# A minibinder for a response regulator's hydrophobic patch and its acidic rim

This site posed a problem of mixed chemistry. Its helices and loops present methionine, leucine, valine, proline and tyrosine, which favor burial, beside glutamates and aspartates, which are costly to bury without a polar partner. A binder had to cover the first group while accommodating the second.

The target was a response regulator from a Deltaproteobacteria bacterium, possibly just one domain of it: MERPVRVLIIDDDEIFCRLLAEILEGRGIEVVWTTDGMVGYEMSLYQPYNLFILDERMPLVLGTELADDLKKDNPDAKIILTSAFADEALRKRSQGLGVPLLSKPFSAKRLLEVVENTLGDTKPHGN

The starting design was an 85-residue helical minibinder: MSEAIERLLDEFEKKGGKMARMRVLLGRYTMKVLEEHGKEELIEEVARLVEERDSERLVKYAKEALGEEEFFEMAEEYREEFWRR

Modelled complex:
Amino acid sequence: MERPVRVLIIDDDEIFCRLLAEILEGRGIEVVWTTDGMVGYEMSLYQPYNLFILDERMPLVLGTELADDLKKDNPDAKIILTSAFADEALRKRSQGLGVPLLSKPFSAKRLLEVVENTLGDTKPHGN
Amino acid sequence: MSEAIERLLDEFEKKGGKMARMRVLLGRYTMKVLEEHGKEELIEEVARLVEERDSERLVKYAKEALGEEEFFEMAEEYREEFWRR
């Protein structure tokens, strides 16, 4: 049984979620997304994902808080943080968590580069 | 908030894991704001949604019942309490 790479996007901007999903699905990636961090955390408990793309600023949970918790449950979790407001404190926090930080806005090319690099440590497949 | 509802929420929190704690705490914060605004009639629906363990409906209901500004303010207090443990 062959399985596509599966990504969970958690970002309170629905239009942005749909845009990211289109970009990733165009490369054969299966995307699930939600606009709520609590719901997204719940989704992560019921289904496995190869990669999480997390917005930092969300009402009920910060992306860095969620990333920290996901890594405590699974140290091998692959996570990308995104933010429109990437300051030095956030960059240091992202570095301390060992997760890349994408500053919004970013290009589709940059997104795909970071996704491939993040996943490439274990199983980059196909074109 | 009635003692019966408080006892029920305590029971849910003790029996569940982290997701149950997240839902119960969100429910308590939502009920607190509803009481402050004289909307006590909505508290039982919040309790029912916590019992049903449907996080998406619970969050949606809280947003709709409180309105966006009040939900955002409540969410800040929720986040500080839950994620700081």
């Amino acid at each position: 049984m062959e399985r596509p790479v599966r990504v969970l996007i958690i970002d309170d901007d629905e239009i942005f979620c749909r845009l990211l999903a289109e970009i990733l699905e165009g490369r054969g990636i299966e995307v699930v997304w939600t606009t709520d961090g609590m719901v997204g955390y719940e989704m992560s408990l019921y289904q496995p994902y190869n990669l999480f793309i997390l917005d930092e600023r969300m009402p009920l949970v910060l992306g860095t808080e969620l990333a920290d918790d996901l890594k405590k449950d699974n140290p091998d979790a692959k996570i990308i943080l995104t933010s429109a407001f990437a300051d030095e404190a956030l960059r240091k926090r992202s570095q301390g968590l060992g997760v890349p930080l994408l500053s919004k806005p970013f290009s589709a090319k940059r997104l795909l580069e970071v996704v491939e690099n993040t996943l490439g440590d274990t199983k980059p497949h196909g074109n | 908030m009635s003692e019966a509802i408080e006892r029920l929420l305590d029971e849910f929190e003790k029996k569940g894991g982290k997701m149950a704690r997240m839902r119960v705490l969100l429910g308590r914060y939502t009920m607190k704001v509803l009481e402050e605004h004289g909307k006590e009639e909505l508290i039982e629906e919040v309790a029912r949604l916590v019992e049903e363990r449907d996080s998406e409906r619970l969050v949606k209901y809280a947003k709709e019942a409180l309105g966006e500004e009040e939900f955002f303010e409540m969410a800040e207090e929720y986040r500080e309490e839950f994620w700081r443990r």

Every structure and every effect of a sequence change described here was inferred by computation, not measured. In the starting model, binder helix 2 lay across the target's Met38, Tyr41, Glu42 and Leu45, and helix 4 reached Asp36 and Glu42. Helix 5 ran along the target's Pro59–Leu62 loop to Glu65 and Asp69. Each variant was built on the best design so far, the incumbent, and compared with it. Swaps always refer to binder residues.

## Helix 5 and its neighbors

Glu70Ala removed a carboxylate from helix 5 that had no steady contact with the target. The variant came out level in the prediction, and the starting design stayed. Ala70 made no lasting contact either, and although the binder's Glu56 now packed on the target's Val39, that brought no evident gain.

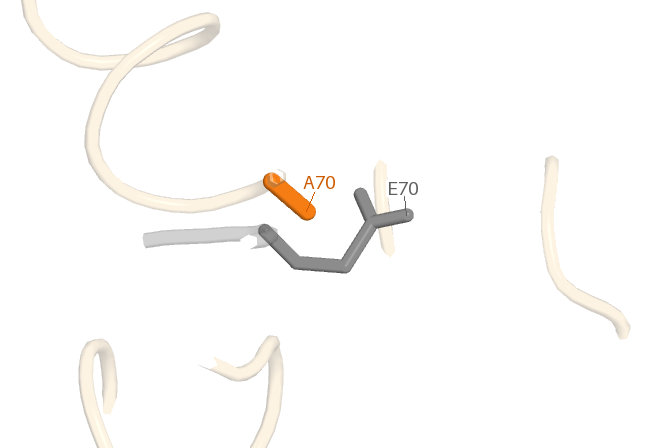
Glu70Ala, with no target residue near enough to draw; in the close-ups the old side chain is gray, the new one orange and the target's residues blue. Throughout, dashed lines are the polar contacts of just the one model drawn; the description keeps to bonds found in a majority of the models.

Leu26Tyr + Trp83Tyr changed two residues that touched the target's Leu60. Leu26, in helix 2, had packed against it, while Trp83, near the end of helix 5, had hydrogen-bonded to its backbone and rested on Val61, Glu65 and Asp69. The pair came out far behind, with no reliable binding mode predicted. Tyr26 may have crowded the interface, or Tyr83 may have failed to replace the indole; this variant could not distinguish the two.

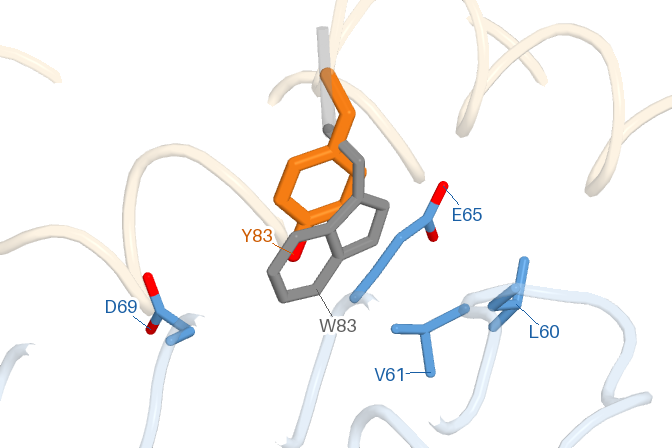
Trp83Tyr overlaid on the earlier pose, with target Leu60, Val61, Glu65 and Asp69.

Glu56Ile + Val59Lys altered helix 4, where Glu56 had only grazed the target's Val39 and Val59 had packed on Asp36. In the prediction this variant fell far behind, and its placement on the target became uncertain. Lysine near an aspartate looks attractive, but a long charged chain may fit poorly where a compact valine sat. Ile56 could also have been responsible.

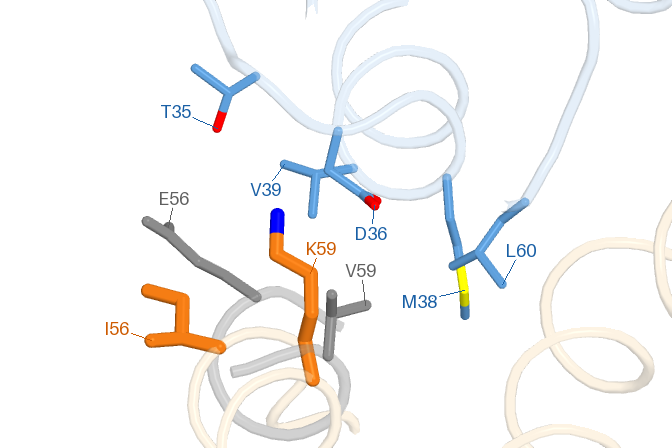
Glu56Ile + Val59Lys overlaid on the earlier pose, with target Asp36, Met38, Val39 and Leu60.

Arg79Val shortened a helix 5 side chain that had stretched along the target's Leu60, Val61, Leu62 and Glu65. It came out far behind, without a trustworthy predicted complex. Arginine offers a hydrocarbon stem for the loop and a positive tip for the acidic rim, and valine probably lacked both the reach and the charge.

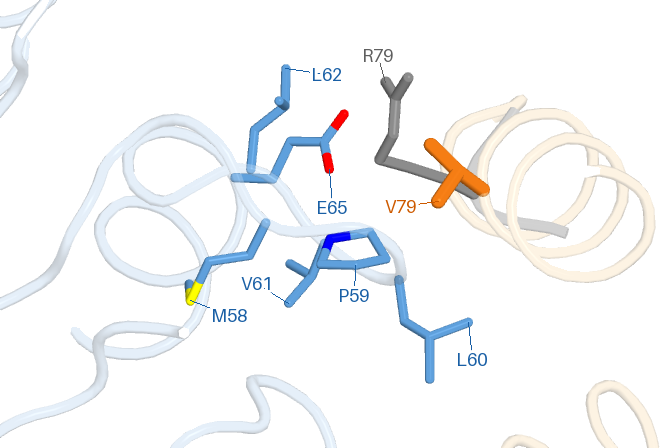
Arg79Val overlaid on the earlier pose, with target Leu60, Val61, Leu62 and Glu65.

## Helix 3 and the approach to the target's Glu42

Leu42Lys put a charge on binder helix 3, in place of a leucine with no steady target contact. This variant came out ahead in the prediction and became the incumbent. Lys42 did not engage the target either, so the contacts do not explain the gain. An effect on the binder's own fold, or on its overall charge opposite an acidic surface, is possible.

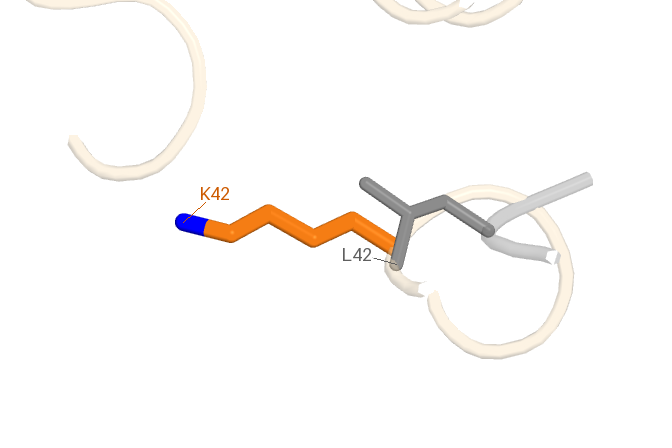
Leu42Lys, with no target residue close enough to be drawn.

Ser55Asp replaced a helix 4 serine that had hydrogen-bonded to the target's Glu42. The prediction put it far behind. Asp55 packed on Met38 but set its negative charge beside Glu42, and the binder lost both Arg23's salt bridge to that glutamate and Val59's contact with Asp36. Repulsion between the carboxylates probably shifted the interface, and a new salt bridge from binder Lys18 to target Asp73 did not compensate.

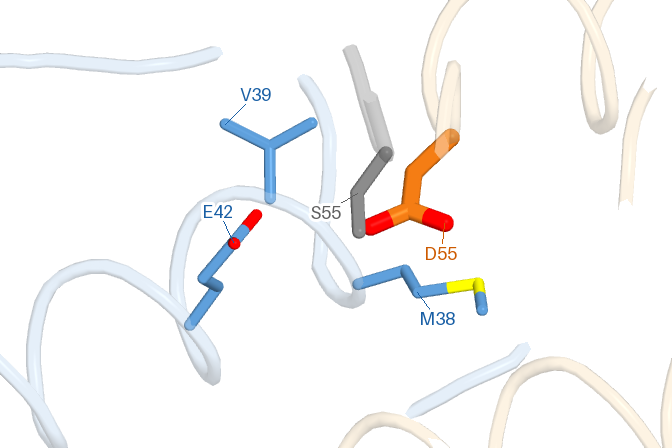
Ser55Asp with target Met38, Val39 and Glu42.

Arg53Lys exchanged one positive residue for another in a binder loop that just brushed the target's Glu42. The two designs came out even in the prediction, so Arg53 stayed. Lysine was equally peripheral, which suggested that the shape of this charged group mattered little.

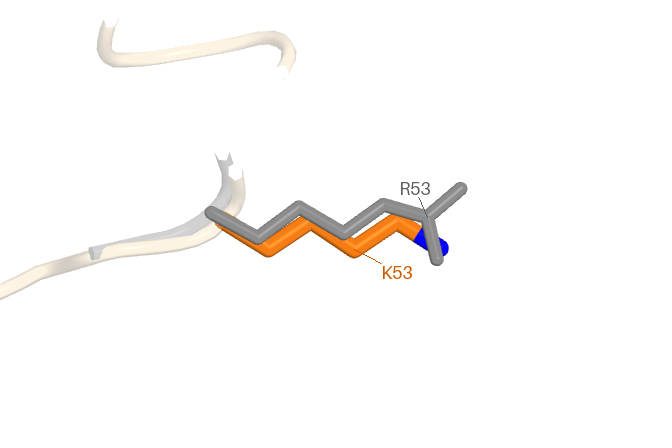
Arg53Lys, with no target residue within drawing range.

## Around the target's Leu60 and Tyr41

Trp83Tyr was next made alone. In the incumbent's model, Trp83 packed on the target's Tyr41, Val61, Glu65 and Leu66 and hydrogen-bonded to Asp69. Tyrosine came out ahead in the prediction and was carried forward with Lys42. It kept the Val61 and Glu65 packing and the bond to Asp69, while the binder's Leu26 gained contact with Met38 and Leu60, Ser55 gained Met38, and Phe82 lost both. The smaller ring may have let the binder settle differently over the hydrophobic patch. The result also cast suspicion on Leu26Tyr in the earlier pair, although that variant had lacked Lys42.

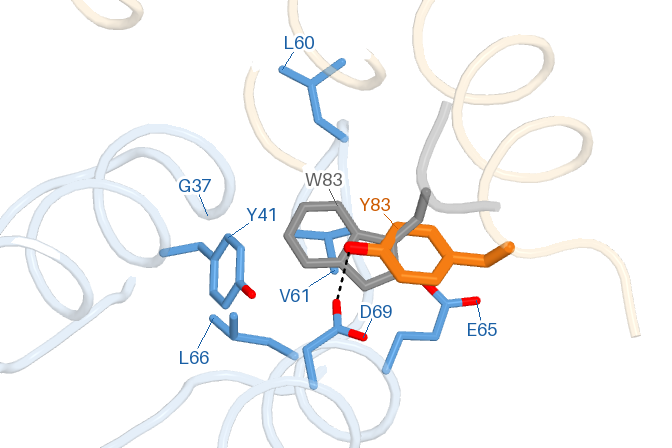
Trp83Tyr with target Tyr41, Val61, Glu65, Leu66 and Asp69.

Ala75Ile enlarged a helix 5 residue that sat against the target's Pro59 and Leu60. It landed far behind, and the prediction no longer settled on a convincing pose. Where a methyl group already reaches the target, a larger side chain is likely to push the helix away, however hydrophobic it is.

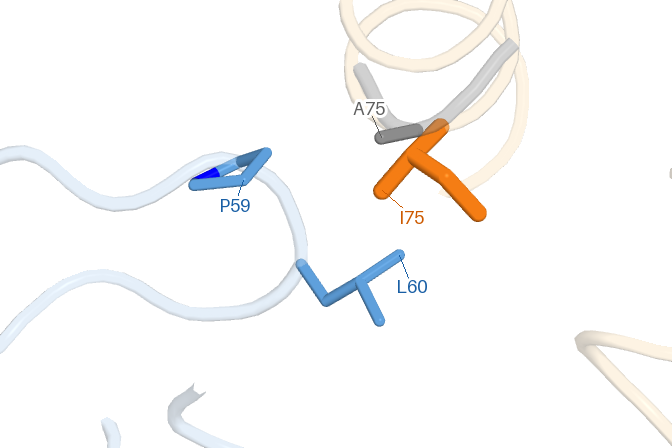
Ala75Ile overlaid on the earlier pose, with target Pro59 and Leu60.

Leu26Phe introduced a ring where leucine lay between the target's Met38 and Leu60. It came out neither ahead nor behind in the prediction, and leucine was retained. Phe26 touched the same residues, while the binder's Phe71 lost Pro59 and Tyr78 lost Met38. A ring was evidently tolerated, so if Tyr26 had caused the earlier setback, its hydroxyl was a plausible reason.

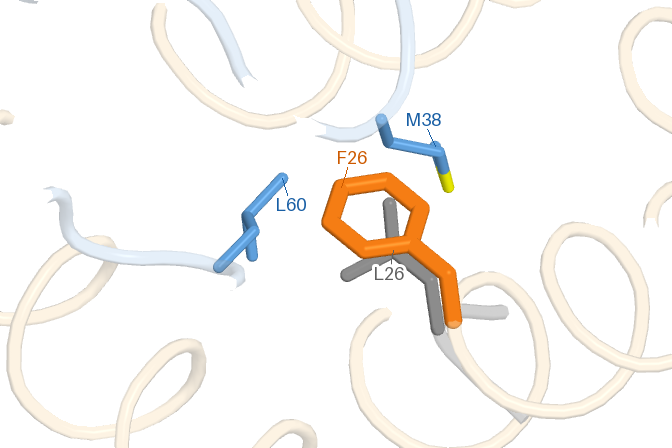
Leu26Phe with target Met38 and Leu60.

Met19Leu + Met22Pro changed two methionines in helix 2. Met19 had covered the target's Tyr41, Glu42 and Leu45, and Met22 had packed on Met38 and Tyr41. This combination came out far behind, with no dependable predicted pose. Proline was the likelier cause, since it lacks the amide hydrogen that a helix needs, but the swaps were not separated.

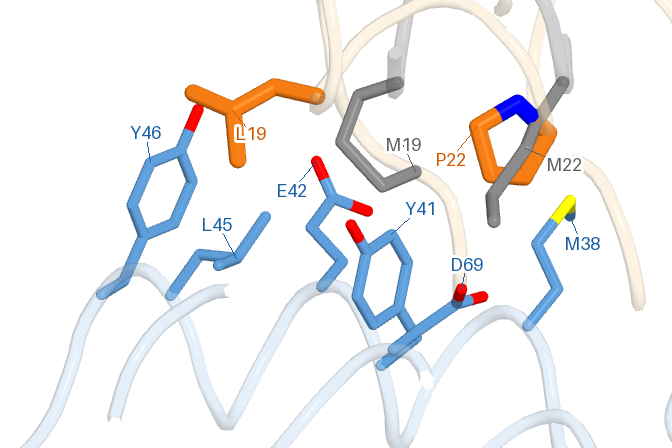
Met19Leu + Met22Pro with target Met38, Tyr41, Glu42 and Leu45.

Val59Tyr placed a large aromatic residue where valine touched the target's Asp36 and Leu60. The prediction left it far behind the incumbent. Tyr59 reached the same partners, but the binder's Ser55 and Tyr78 came off Met38, and Glu56 came off Val39. The extra bulk probably wedged the neighboring surfaces apart, which would also fit the earlier variant containing Lys59.

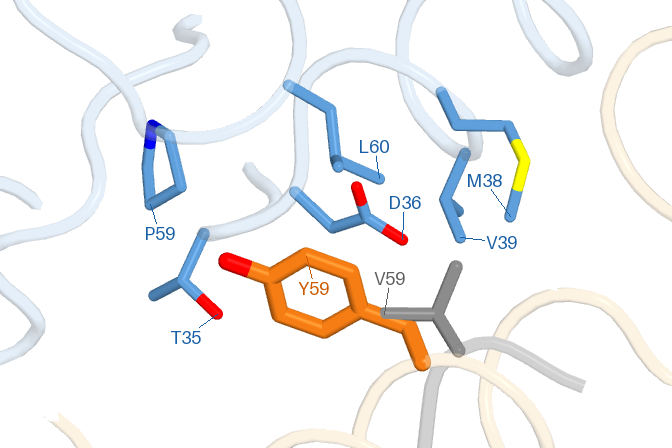
Val59Tyr with target Asp36, Met38, Val39 and Leu60.

## The target's loop, acidic rim and facing helix

Arg79Tyr substituted a ring for the arginine, which in this incumbent lay along the target's Leu60, Val61 and Leu62 and formed a salt bridge with Glu65. Tyrosine came out far behind, and no clear binding arrangement was predicted. Taken with Val79, this suggested that neither a small hydrophobe nor a large ring could stand in for a flexible chain ending in a positive charge.

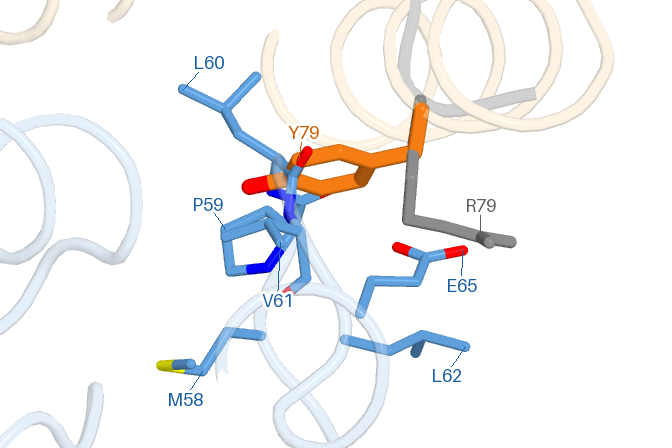
Arg79Tyr overlaid on the earlier pose, with target Leu60, Val61, Leu62 and Glu65.

Met19Asn + Tyr83Ser made two contact residues smaller and more polar. Met19 had packed on the target's Tyr41, Glu42 and Leu45; Tyr83 had packed on Val61 and Glu65 and hydrogen-bonded to Asp69. Together they came out far behind in the prediction. Asn19 touched only Glu42, and Ser83 only hydrogen-bonded to Glu65. The binder's Lys18 and Met22 also left Tyr41, and Lys18 traded its salt bridge with Asp69 for one with Asp73. Lost hydrophobic cover was a likely cause, though the share of each swap was unclear.

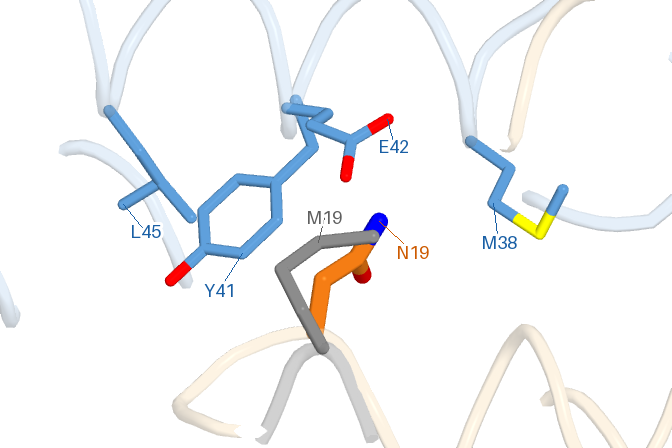
Met19Asn with target Met38, Tyr41, Glu42 and Leu45.

Ala75Met offered a long, flexible side chain where alanine met the target's Pro59 and Leu60. It finished far behind in the prediction, which gave no credible pose. Methionine is unbranched and sits well in helices, so size was the simplest explanation that covered both it and isoleucine.

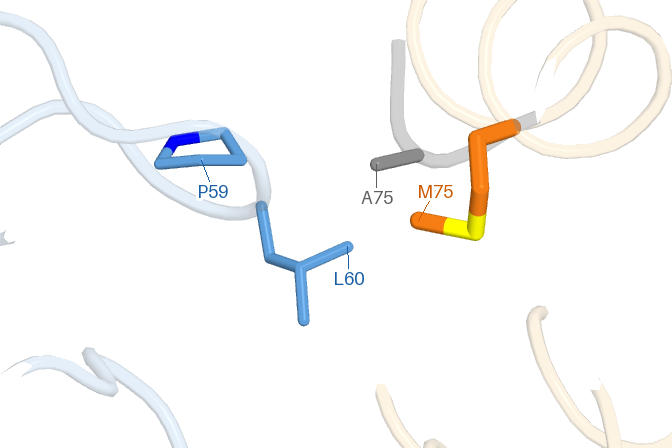
Ala75Met overlaid on the earlier pose, with target Pro59 and Leu60.

Tyr78Phe removed the hydroxyl from a helix 5 ring that packed on the target's Met38 and Leu60. The prediction had it about level, and Tyr78 was kept. Phe78 held on to Leu60 but lost Met38, which the binder's Arg23 now touched. The hydroxyl appeared to contribute little.

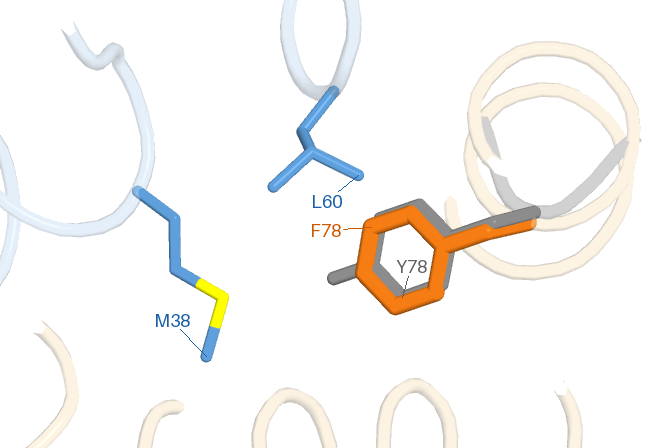
Tyr78Phe with target Met38 and Leu60.

Tyr83Leu put an aliphatic residue in place of the ring that lay on the target's Val61 and Glu65 and bonded to Asp69. Leucine came out far behind in the prediction. It touched only Glu65, and farther away the binder's Ser55 and Tyr78 lost Met38 and Phe71 lost Pro59. The position seemed to need both reach and a hydrogen-bond donor, which tryptophan and tyrosine supplied, whereas leucine had neither and serine was too short.

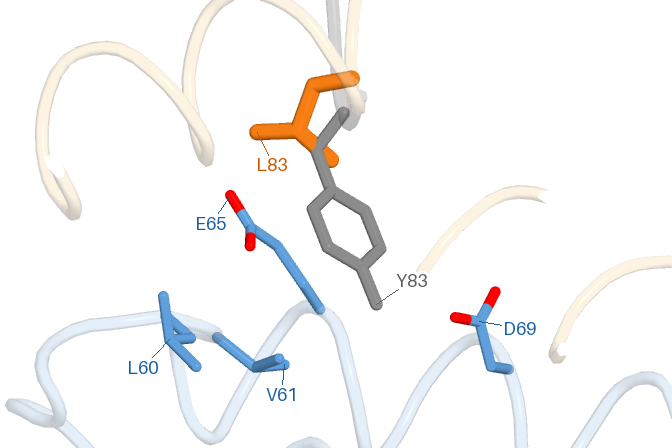
Tyr83Leu with target Leu60, Val61, Glu65 and Asp69.

Met19Leu + Gly27Ala altered helix 2, where Met19 packed on the target's Tyr41, Glu42 and Leu45 and Gly27 had no steady target contact. The pair came out ahead in the prediction and became the incumbent. Leu19 kept methionine's partners, and Ala27 gained none. Leucine may cover that surface with less flexibility, and alanine generally stabilizes a helix better than glycine, but neither swap could be credited alone. That Leu19 was tolerated here strengthened the case against Pro22.

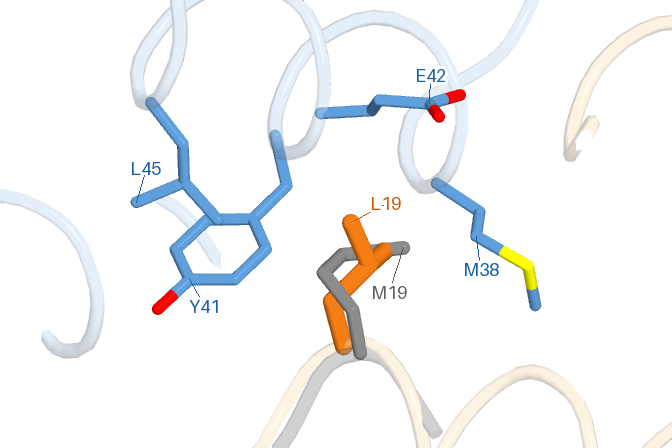
Met19Leu with target Met38, Tyr41, Glu42 and Leu45.

## The whole interface

The best design carried Met19Leu + Gly27Ala + Leu42Lys + Trp83Tyr. It came out far ahead of the start in the prediction, with a confidently modelled interface, although whether it really binds is unknown.

Its sequence was: MSEAIERLLDEFEKKGGKLARMRVLLARYTMKVLEEHGKEEKIEEVARLVEERDSERLVKYAKEALGEEEFFEMAEEYREEFYRR

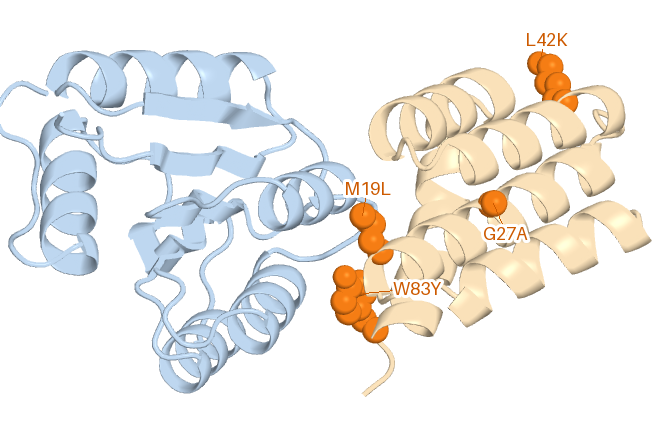
The final complex, with the target pale blue, the binder pale orange and the side chains that differ from the start as orange spheres.

The predictions favored close hydrophobic cover of the target's Met38, Tyr41, Leu45, Pro59 and Leu60. On the binder, that meant leucine or methionine at 19, methionine at 22, leucine or phenylalanine at 26, and tyrosine or phenylalanine at 78, with Phe71 and Phe72 against Pro59. Tight positions favored small residues, namely alanine at 75 and valine at 59.

The acidic rim favored positive charges and hydrogen-bond donors. Binder Arg79 spanned the target's loop to Glu65, Tyr83 and Lys18 met Asp69, and Ser55 and Arg23 met Glu42, although Lys18 and Arg23 were never varied. Away from the contacts, the predictions favored Lys42 and, together with Leu19, Ala27.

They argued against a carboxylate at binder position 55, added bulk at 59 or 75, and replacing Arg79 with an uncharged residue or Tyr83 with one unable to reach the target's Asp69. On the less certain evidence of paired swaps, they also disfavored a small polar residue at 19, proline at 22 and tyrosine at 26.